The target, a PqqD family protein from Sphingomonadales, poses a problem of mixed chemistry. Its strands expose aliphatic and aromatic side chains beside backbone groups open to hydrogen bonding, with charged residues nearby. A binder has to cover the nonpolar surface without leaving the polar groups buried and unpaired.

Target sequence: MRSVQFMSDVALYKGSFRLSESLVIAEVGDESVILAMETSKYFGLKGAMRALIGNLRDGNGFEALVDTLCAKFDVTRDAAASDLASVIPQLLAAGLIVHDRD

Starting minibinder, 84 residues: SEKKELLALLLKIIYRLRKEGIIEEADLKEYNSEIMRTLIYYVDEFVASKSKEKREEIKEKVKELLKEYGVPEEDIKEVDEAMN

Predicted complex (target, then binder):
Amino acid sequence: MRSVQFMSDVALYKGSFRLSESLVIAEVGDESVILAMETSKYFGLKGAMRALIGNLRDGNGFEALVDTLCAKFDVTRDAAASDLASVIPQLLAAGLIVHDRD
Amino acid sequence: SEKKELLALLLKIIYRLRKEGIIEEADLKEYNSEIMRTLIYYVDEFVASKSKEKREEIKEKVKELLKEYGVPEEDIKEVDEAMN
Repeated sequence: MRSVQFMSDVALYKGSFRLSESLVIAEVGDESVILAMETSKYFGLKGAMRALIGNLRDGNGFEALVDTLCAKFDVTRDAAASDLASVIPQLLAAGLIVHDRD
Repeated sequence: SEKKELLALLLKIIYRLRKEGIIEEADLKEYNSEIMRTLIYYVDEFVASKSKEKREEIKEKVKELLKEYGVPEEDIKEVDEAMN
């Protein structure tokens, strides 16, 4: 049962997420590093989050991002969706992505 | 854009300077750094300046900051070449 989480999930399943235009990205070995210019904070990305950069660069909906994780990693769809739902609010708050809602 | 290219170079250099063996398990790790805030400020001034004299002054301040932070001379030379 996904009662309260589902209300947040409804918002997550609408529209698309894309990288903010005010970011700077650099590659360092097998990691990516992203600078949020407005806050001067920078974030190291590896593993699953690094794998999503392409989808976020082009703009993609929540389900497409979950599909990418499932295609590239040995994870259940529920686990991938749960992890992503936990991370997306953090990325939004940090200004790394924007949510284009219809 | 010139700003994003310069900041990408500087970000790479600063990120490489993080201590060896500090490998984060999390796929997403936030870093707070006063040096990146200062570098963004200098790059903004550099890009906005039309004076060659002023741009050179800003470049020297950036190089000094990087030296104080322990950035290898090889990387400082790369920055010098990028800020022309």

The binder's first helix lays L7, L11 and Y15 across a target patch that includes V24, V28, V33, L35 and Y42. A short binder strand pairs with the backbone of target Y42 and G44, while the second helix meets target L35, M37 and S40. All structures and binding effects here are computed by a model, not measured. Each candidate is compared with the parent sequence, the best design up to that point.

K29Q leaves predicted affinity essentially unchanged. This binder strand residue hydrogen-bonds to target G44 through its backbone, which glutamine does just as lysine did. The parent sequence keeps K29.

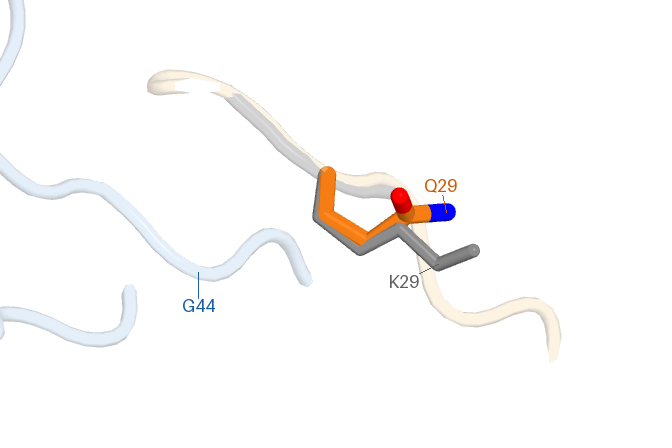
K29Q beside target G44, with the old side chain in gray, the new one in orange and the target in blue. Only one of the repeated predictions is pictured each time, with dashes for its possible hydrogen bonds; the text counts only contacts that most of the models share.

L7W+K12E+Y15R is predicted to diminish binding and is set aside. In the parent sequence, these first-helix residues cover target V24, M37, V28, V33 and Y42, and Y15 hydrogen-bonds to target E31. The candidate cannot be placed reliably, so no single mutation can be blamed.

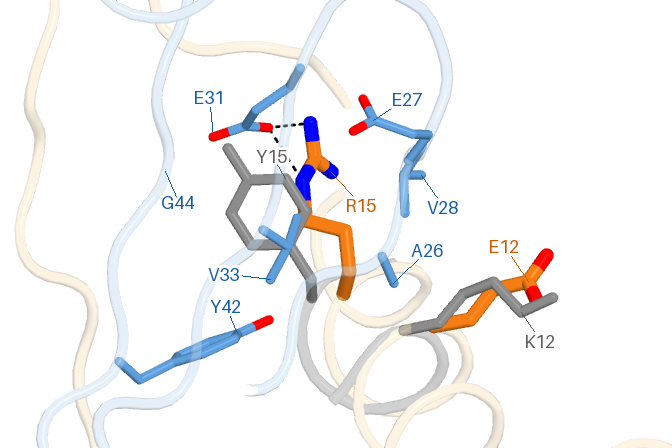
Y15R and K12E near target V28, E31, V33 and Y42.

L11V is predicted to boost binding and is carried forward. In the middle of the first helix, valine keeps leucine's contacts with target V33, L35 and Y42 but gives up V24 and I34. Binder K4 now reaches target V24 and binder L7 reaches target L35, suggesting that the smaller side chain lets its neighbors settle against the surface.

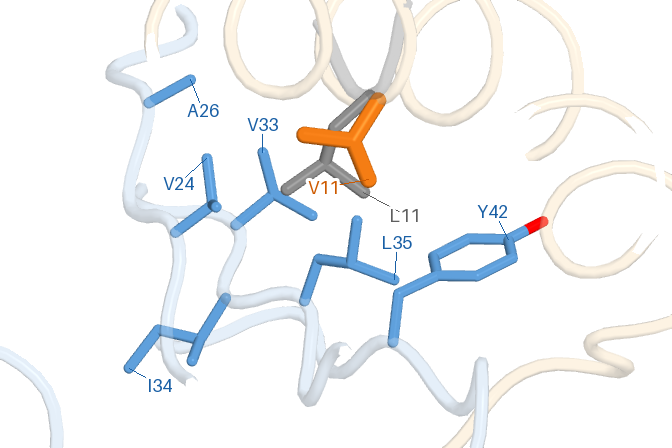
L11V among target V24, V33, I34, L35 and Y42.

With K4V+L7F+Y15F+R37F, predicted affinity decreases sharply, and the parent sequence stands. No dependable pose emerges. Phenylalanine lacks the hydroxyl that binder Y15 offers target E31, a plausible cost, but the other mutations also alter residues lying against target V24, M37 and S40.

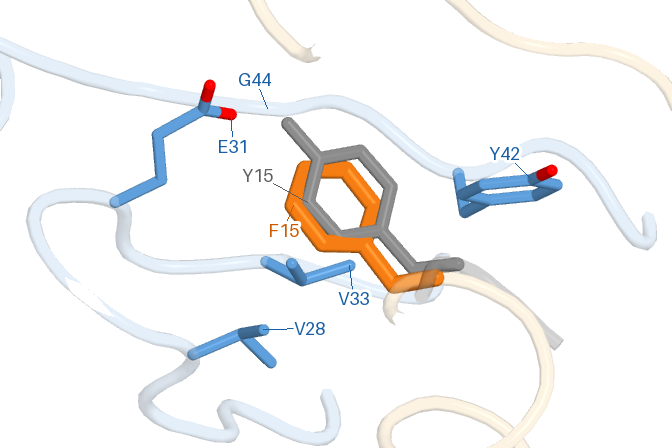
Y15F with target V28, E31, V33, Y42 and G44.

E30S performs about as well as the parent sequence in silico and is not adopted. On the binder strand, serine still touches target K41 and F43 but loses glutamate's salt bridge to K41. That charge pair appears dispensable, although new contacts from binder L28 to target Q90 and L91 may compensate.

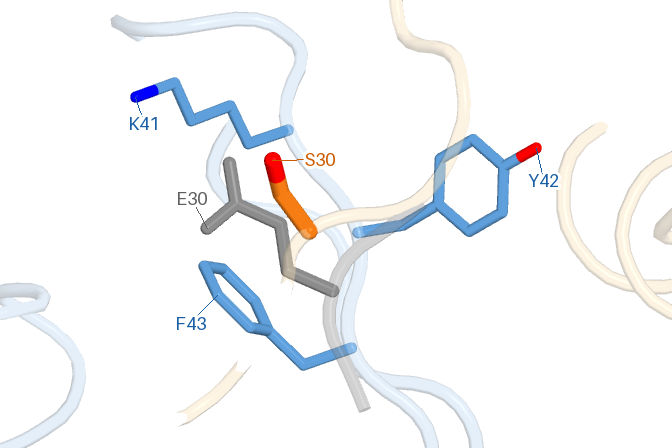
E30S beside target K41, Y42 and F43.

I40Y is predicted to destabilize the complex and is dropped. The second-helix isoleucine rests against target L35 and S40, whereas the tyrosine candidate has no trustworthy placement. A large, rigid ring may fit poorly in this spot.

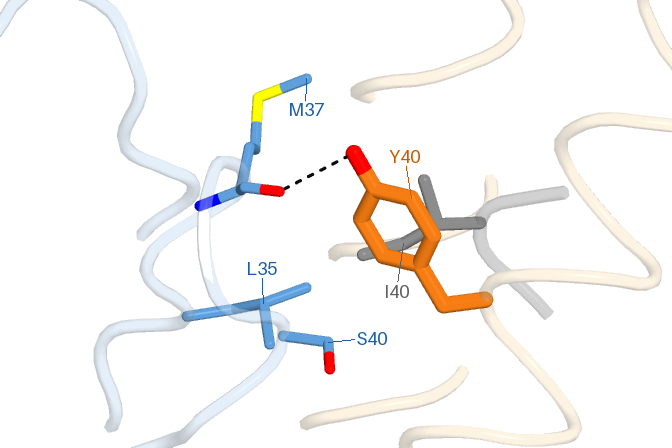
I40Y facing target L35, M37 and S40.

A26G outperforms the parent sequence in silico and replaces it. Alanine, in the loop before the binder strand, only grazes target K46, and glycine makes no lasting contact. The backbone hydrogen bond from binder D27 to target K46 is also lost, so the contacts do not explain the gain. Greater backbone freedom is one possibility.

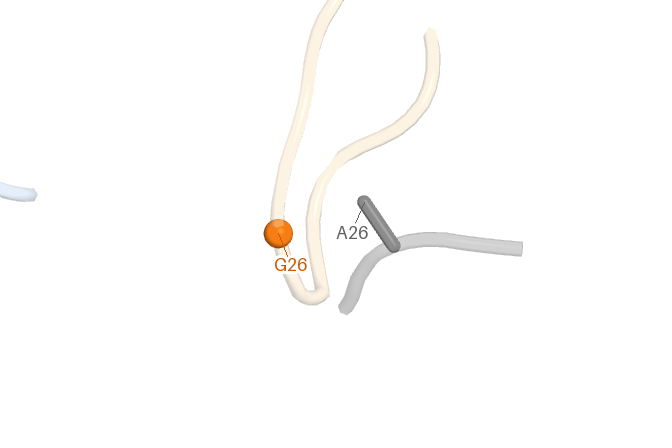
A26G in the binder loop, with no target residue near enough to draw.

L7W+Y15R+E30N+S33Q is predicted to diminish binding greatly and is discarded. It replaces two first-helix residues that cover the nonpolar patch, the glutamate paired with target K41 and a loop serine at the margin. Without a reliable pose, lost helix packing is only a plausible cause.

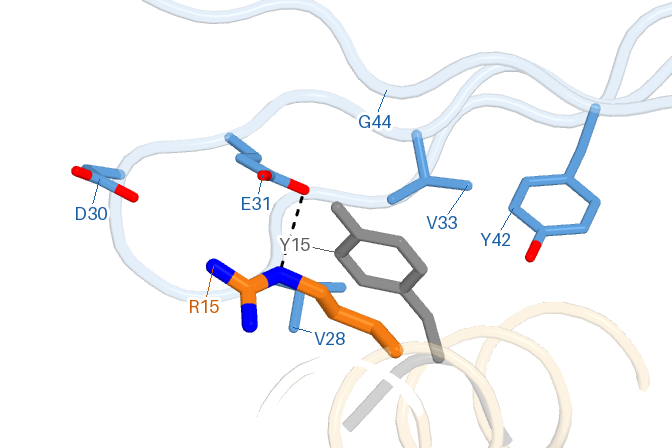
Y15R near target V28, E31, V33 and Y42.

Predicted affinity increases with K4E+K12R+K29I+I40M, which becomes the parent sequence. Binder M40 adds target M37 to isoleucine's contacts with L35 and S40, so a flexible chain may fit where tyrosine seemed not to. Binder I29 keeps the backbone bond to target G44 and now leans on K46, to which binder D27 regains its backbone bond. On the first helix, R12 stays on target V28 while E4 loosens from target V24. No mutation can be credited individually.

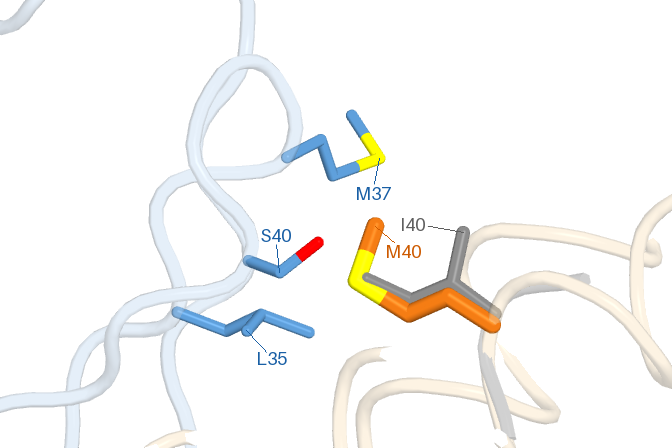
I40M against target L35, M37 and S40.

A8S+Y15R+R37E+Y69F is predicted to destabilize the complex severely and is not kept. Binder R15 forms a salt bridge with target E31 but abandons tyrosine's packing on V28, V33, Y42 and G44, ending up near the like-charged target K46. Binder R18 loses its own bridge to target E31, and E37 retains little of arginine's contact with target S40. Binder positions 8 and 69 are marginal before and after. The new charge pair seems a poor trade for nonpolar burial, though its effect is not isolated.

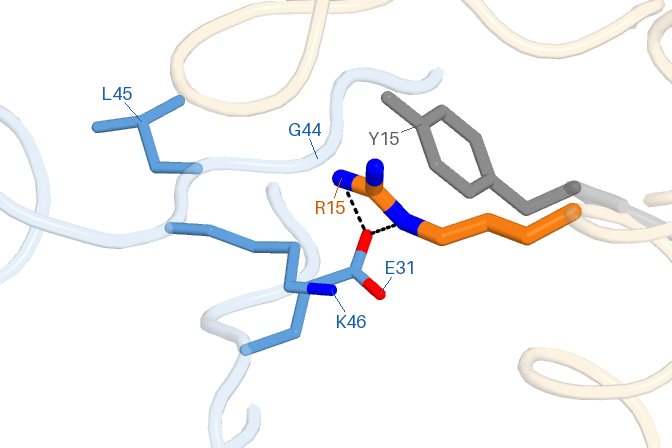
Y15R near target E31, G44 and K46, with the old binder overlaid on the new pose.

I14V underperforms in silico, so isoleucine stays. Both side chains touch target Y42 from the first helix, and the candidate even gains contacts elsewhere. The contacts give no clear reason, though valine, one carbon smaller, may cover the ring less fully.

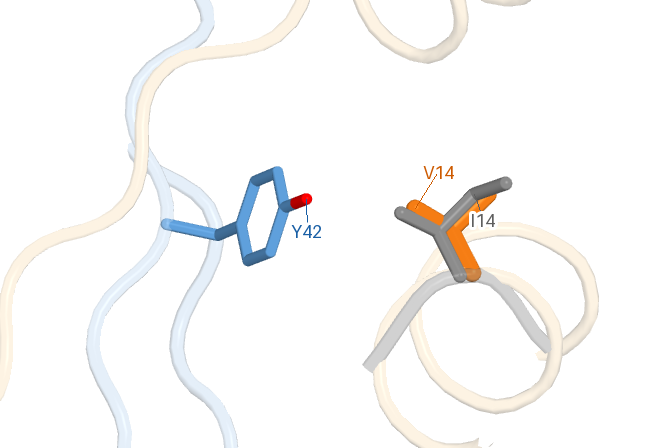
I14V next to target Y42.

For R12V+Y15W+D27F, predicted affinity decreases, and the parent sequence is retained. Binder V12 still meets target V28. Binder W15 preserves the hydrogen bond to target E31 but leaves Y42 and G44. In the loop, F27 gains nonpolar contacts with target L45 and V87 while losing the backbone bond to K46. Binder R18 also loses its salt bridge, and any of these losses could outweigh the added packing.

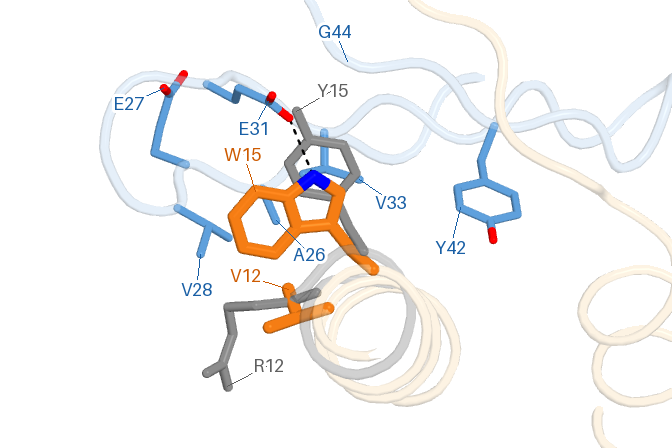
Y15W and R12V around target V28, E31, V33 and Y42.

I22E is predicted to have little effect on binding and is not taken up. Neither side chain holds a contact with the target from this binder loop position, which probably explains why a charge is tolerated.

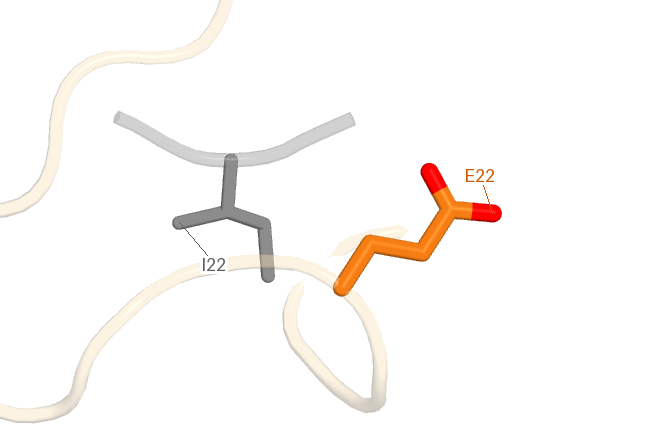
I22E with the old binder overlaid on the new pose and no target residue close enough to show.

R18F+I22E+I23S+L28F is predicted to stabilize the complex, and all four mutations are kept. On the binder strand, F28 retains leucine's contacts with target F43, L91 and L96 and exchanges Q90 for L45, a nonpolar setting that should suit a ring. Binder F18 only brushes target Y42 and cannot form arginine's salt bridge to E31, but binder K19 takes that over. Binder residues 22 and 23 remain off the interface. Better filling by F28 is a likely contributor, though this candidate cannot separate it from the rest.

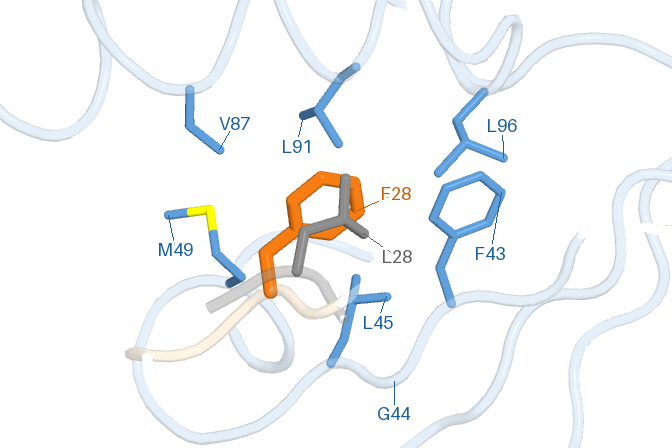
L28F among target F43, L45, L91 and L96.

S33T+F46W+D80E is predicted to boost binding and passes into the parent sequence. In the loop after the binder strand, threonine touches and hydrogen-bonds to target Y42, as serine did. Binder positions 46 and 80, in the second and fourth helices, have no persistent target contact before or after. The contacts leave this gain unexplained.

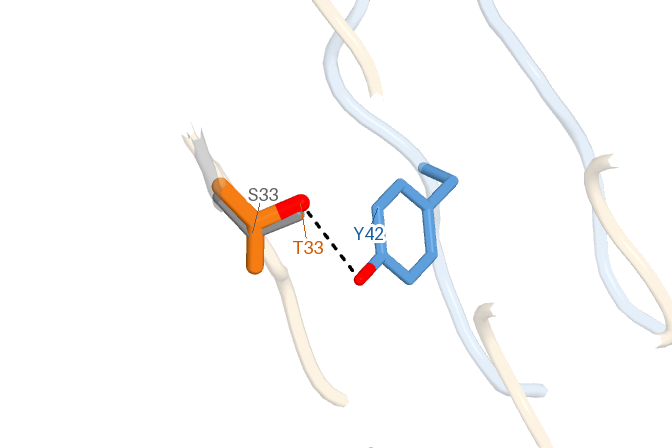
S33T alongside target Y42.

Y15W+E25W+G26D underperforms by a wide margin in silico and is set aside. Here binder W15 keeps all of tyrosine's target partners. In the loop, W25 forfeits glutamate's salt bridge to target K46, while D26, like glycine, hardly reaches that lysine. Binder R16 also leaves target V28, and T33 loses its hydrogen bond to target Y42. The larger ring, the lost charge pair and a stiffer loop could each contribute.

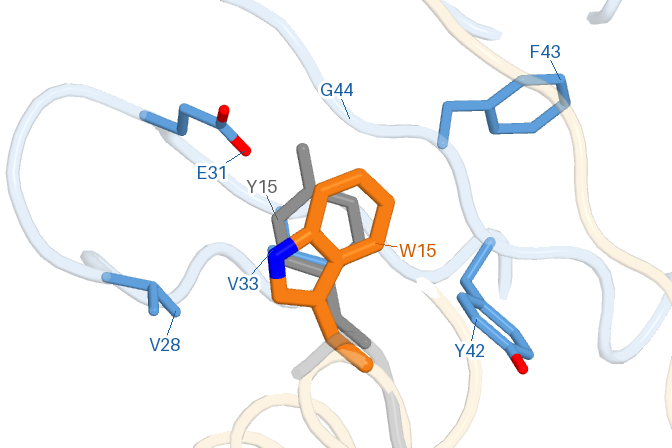
Y15W amid target V28, E31, V33, Y42 and G44.

F28M is predicted to diminish binding, so phenylalanine remains. Methionine still touches target F43 and L91 and picks up Q90, but loses L45 and L96, while binder T33 slips off target Y42. As a single mutation, it supports the idea that the ring fills this pocket better than a flexible chain.

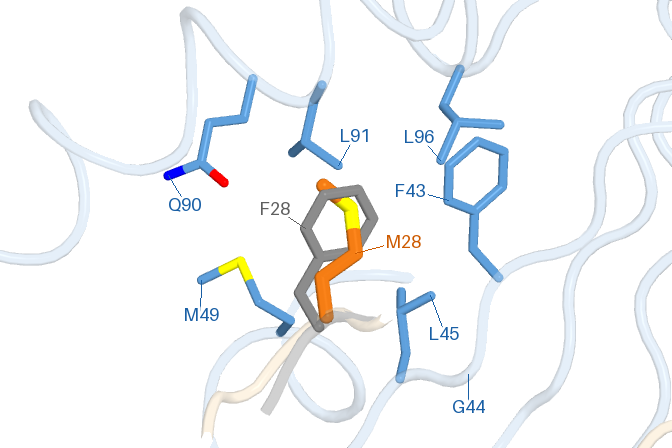
F28M with target F43, L45, Q90, L91 and L96.

With E4K+D27E+F28L, predicted affinity decreases, and the parent sequence is unchanged. Binder K4 gains contact with target M37 and a hydrogen bond to the backbone of target E21. However, binder E27 loses aspartate's hold on target K46, A48 and M49, and binder L28 trades target L45 for Q90. The losses in the loop and pocket may outweigh the additions on the helix.

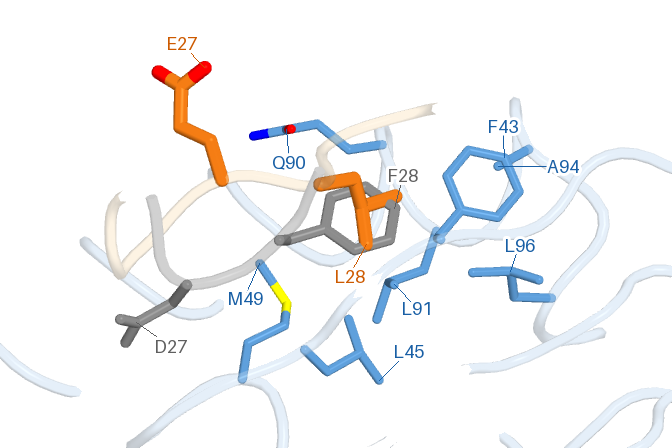
F28L and D27E near target F43, L45, M49, L91 and L96.

The best design overall is the one produced by S33T+F46W+D80E. Relative to the start it carries K4E+L11V+K12R+R18F+I22E+I23S+A26G+L28F+K29I+S33T+I40M+F46W+D80E. It far outperforms the starting design in silico, and its interface is predicted with confidence.

Final sequence: SEKEELLALLVRIIYRLFKEGESEEGDFIEYNTEIMRTLMYYVDEWVASKSKEKREEIKEKVKELLKEYGVPEEDIKEVEEAMN

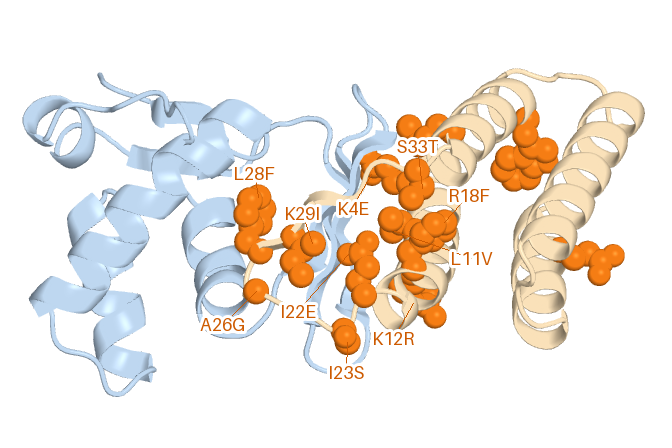
The whole final complex, with the target in pale blue, the binder in pale orange and side chains that differ from the start as orange spheres.

The predictions favor a binder that pairs a strand with the target and packs nonpolar side chains on either side. Binder positions 29 and 31 supply the backbone bonds to target G44 and Y42. Position 28 does best with phenylalanine, in the pocket of target F43, L45, L91 and L96. Along the first helix, the favored set is leucine at 7, the compact valine at 11, the fuller isoleucine at 14 and tyrosine at 15, which combines nonpolar cover with a hydrogen bond to target E31. Methionines at binder positions 36 and 40 cover target L35 from the second helix.

Around this core, the preferred binder has glycine at 26, with E25 and D27 engaging target K46, and a small hydroxyl side chain at 33 for target Y42. Binder positions 22, 29 and 30 each tolerate a polar substitution, and the salt bridge to target K41 appears optional. The predictions argue against valine at 14, methionine at 28 and tyrosine at 40, each tested alone. They also counsel against replacing binder L7, D27 and above all Y15: every candidate that does so underperforms in silico, although always in company with other mutations.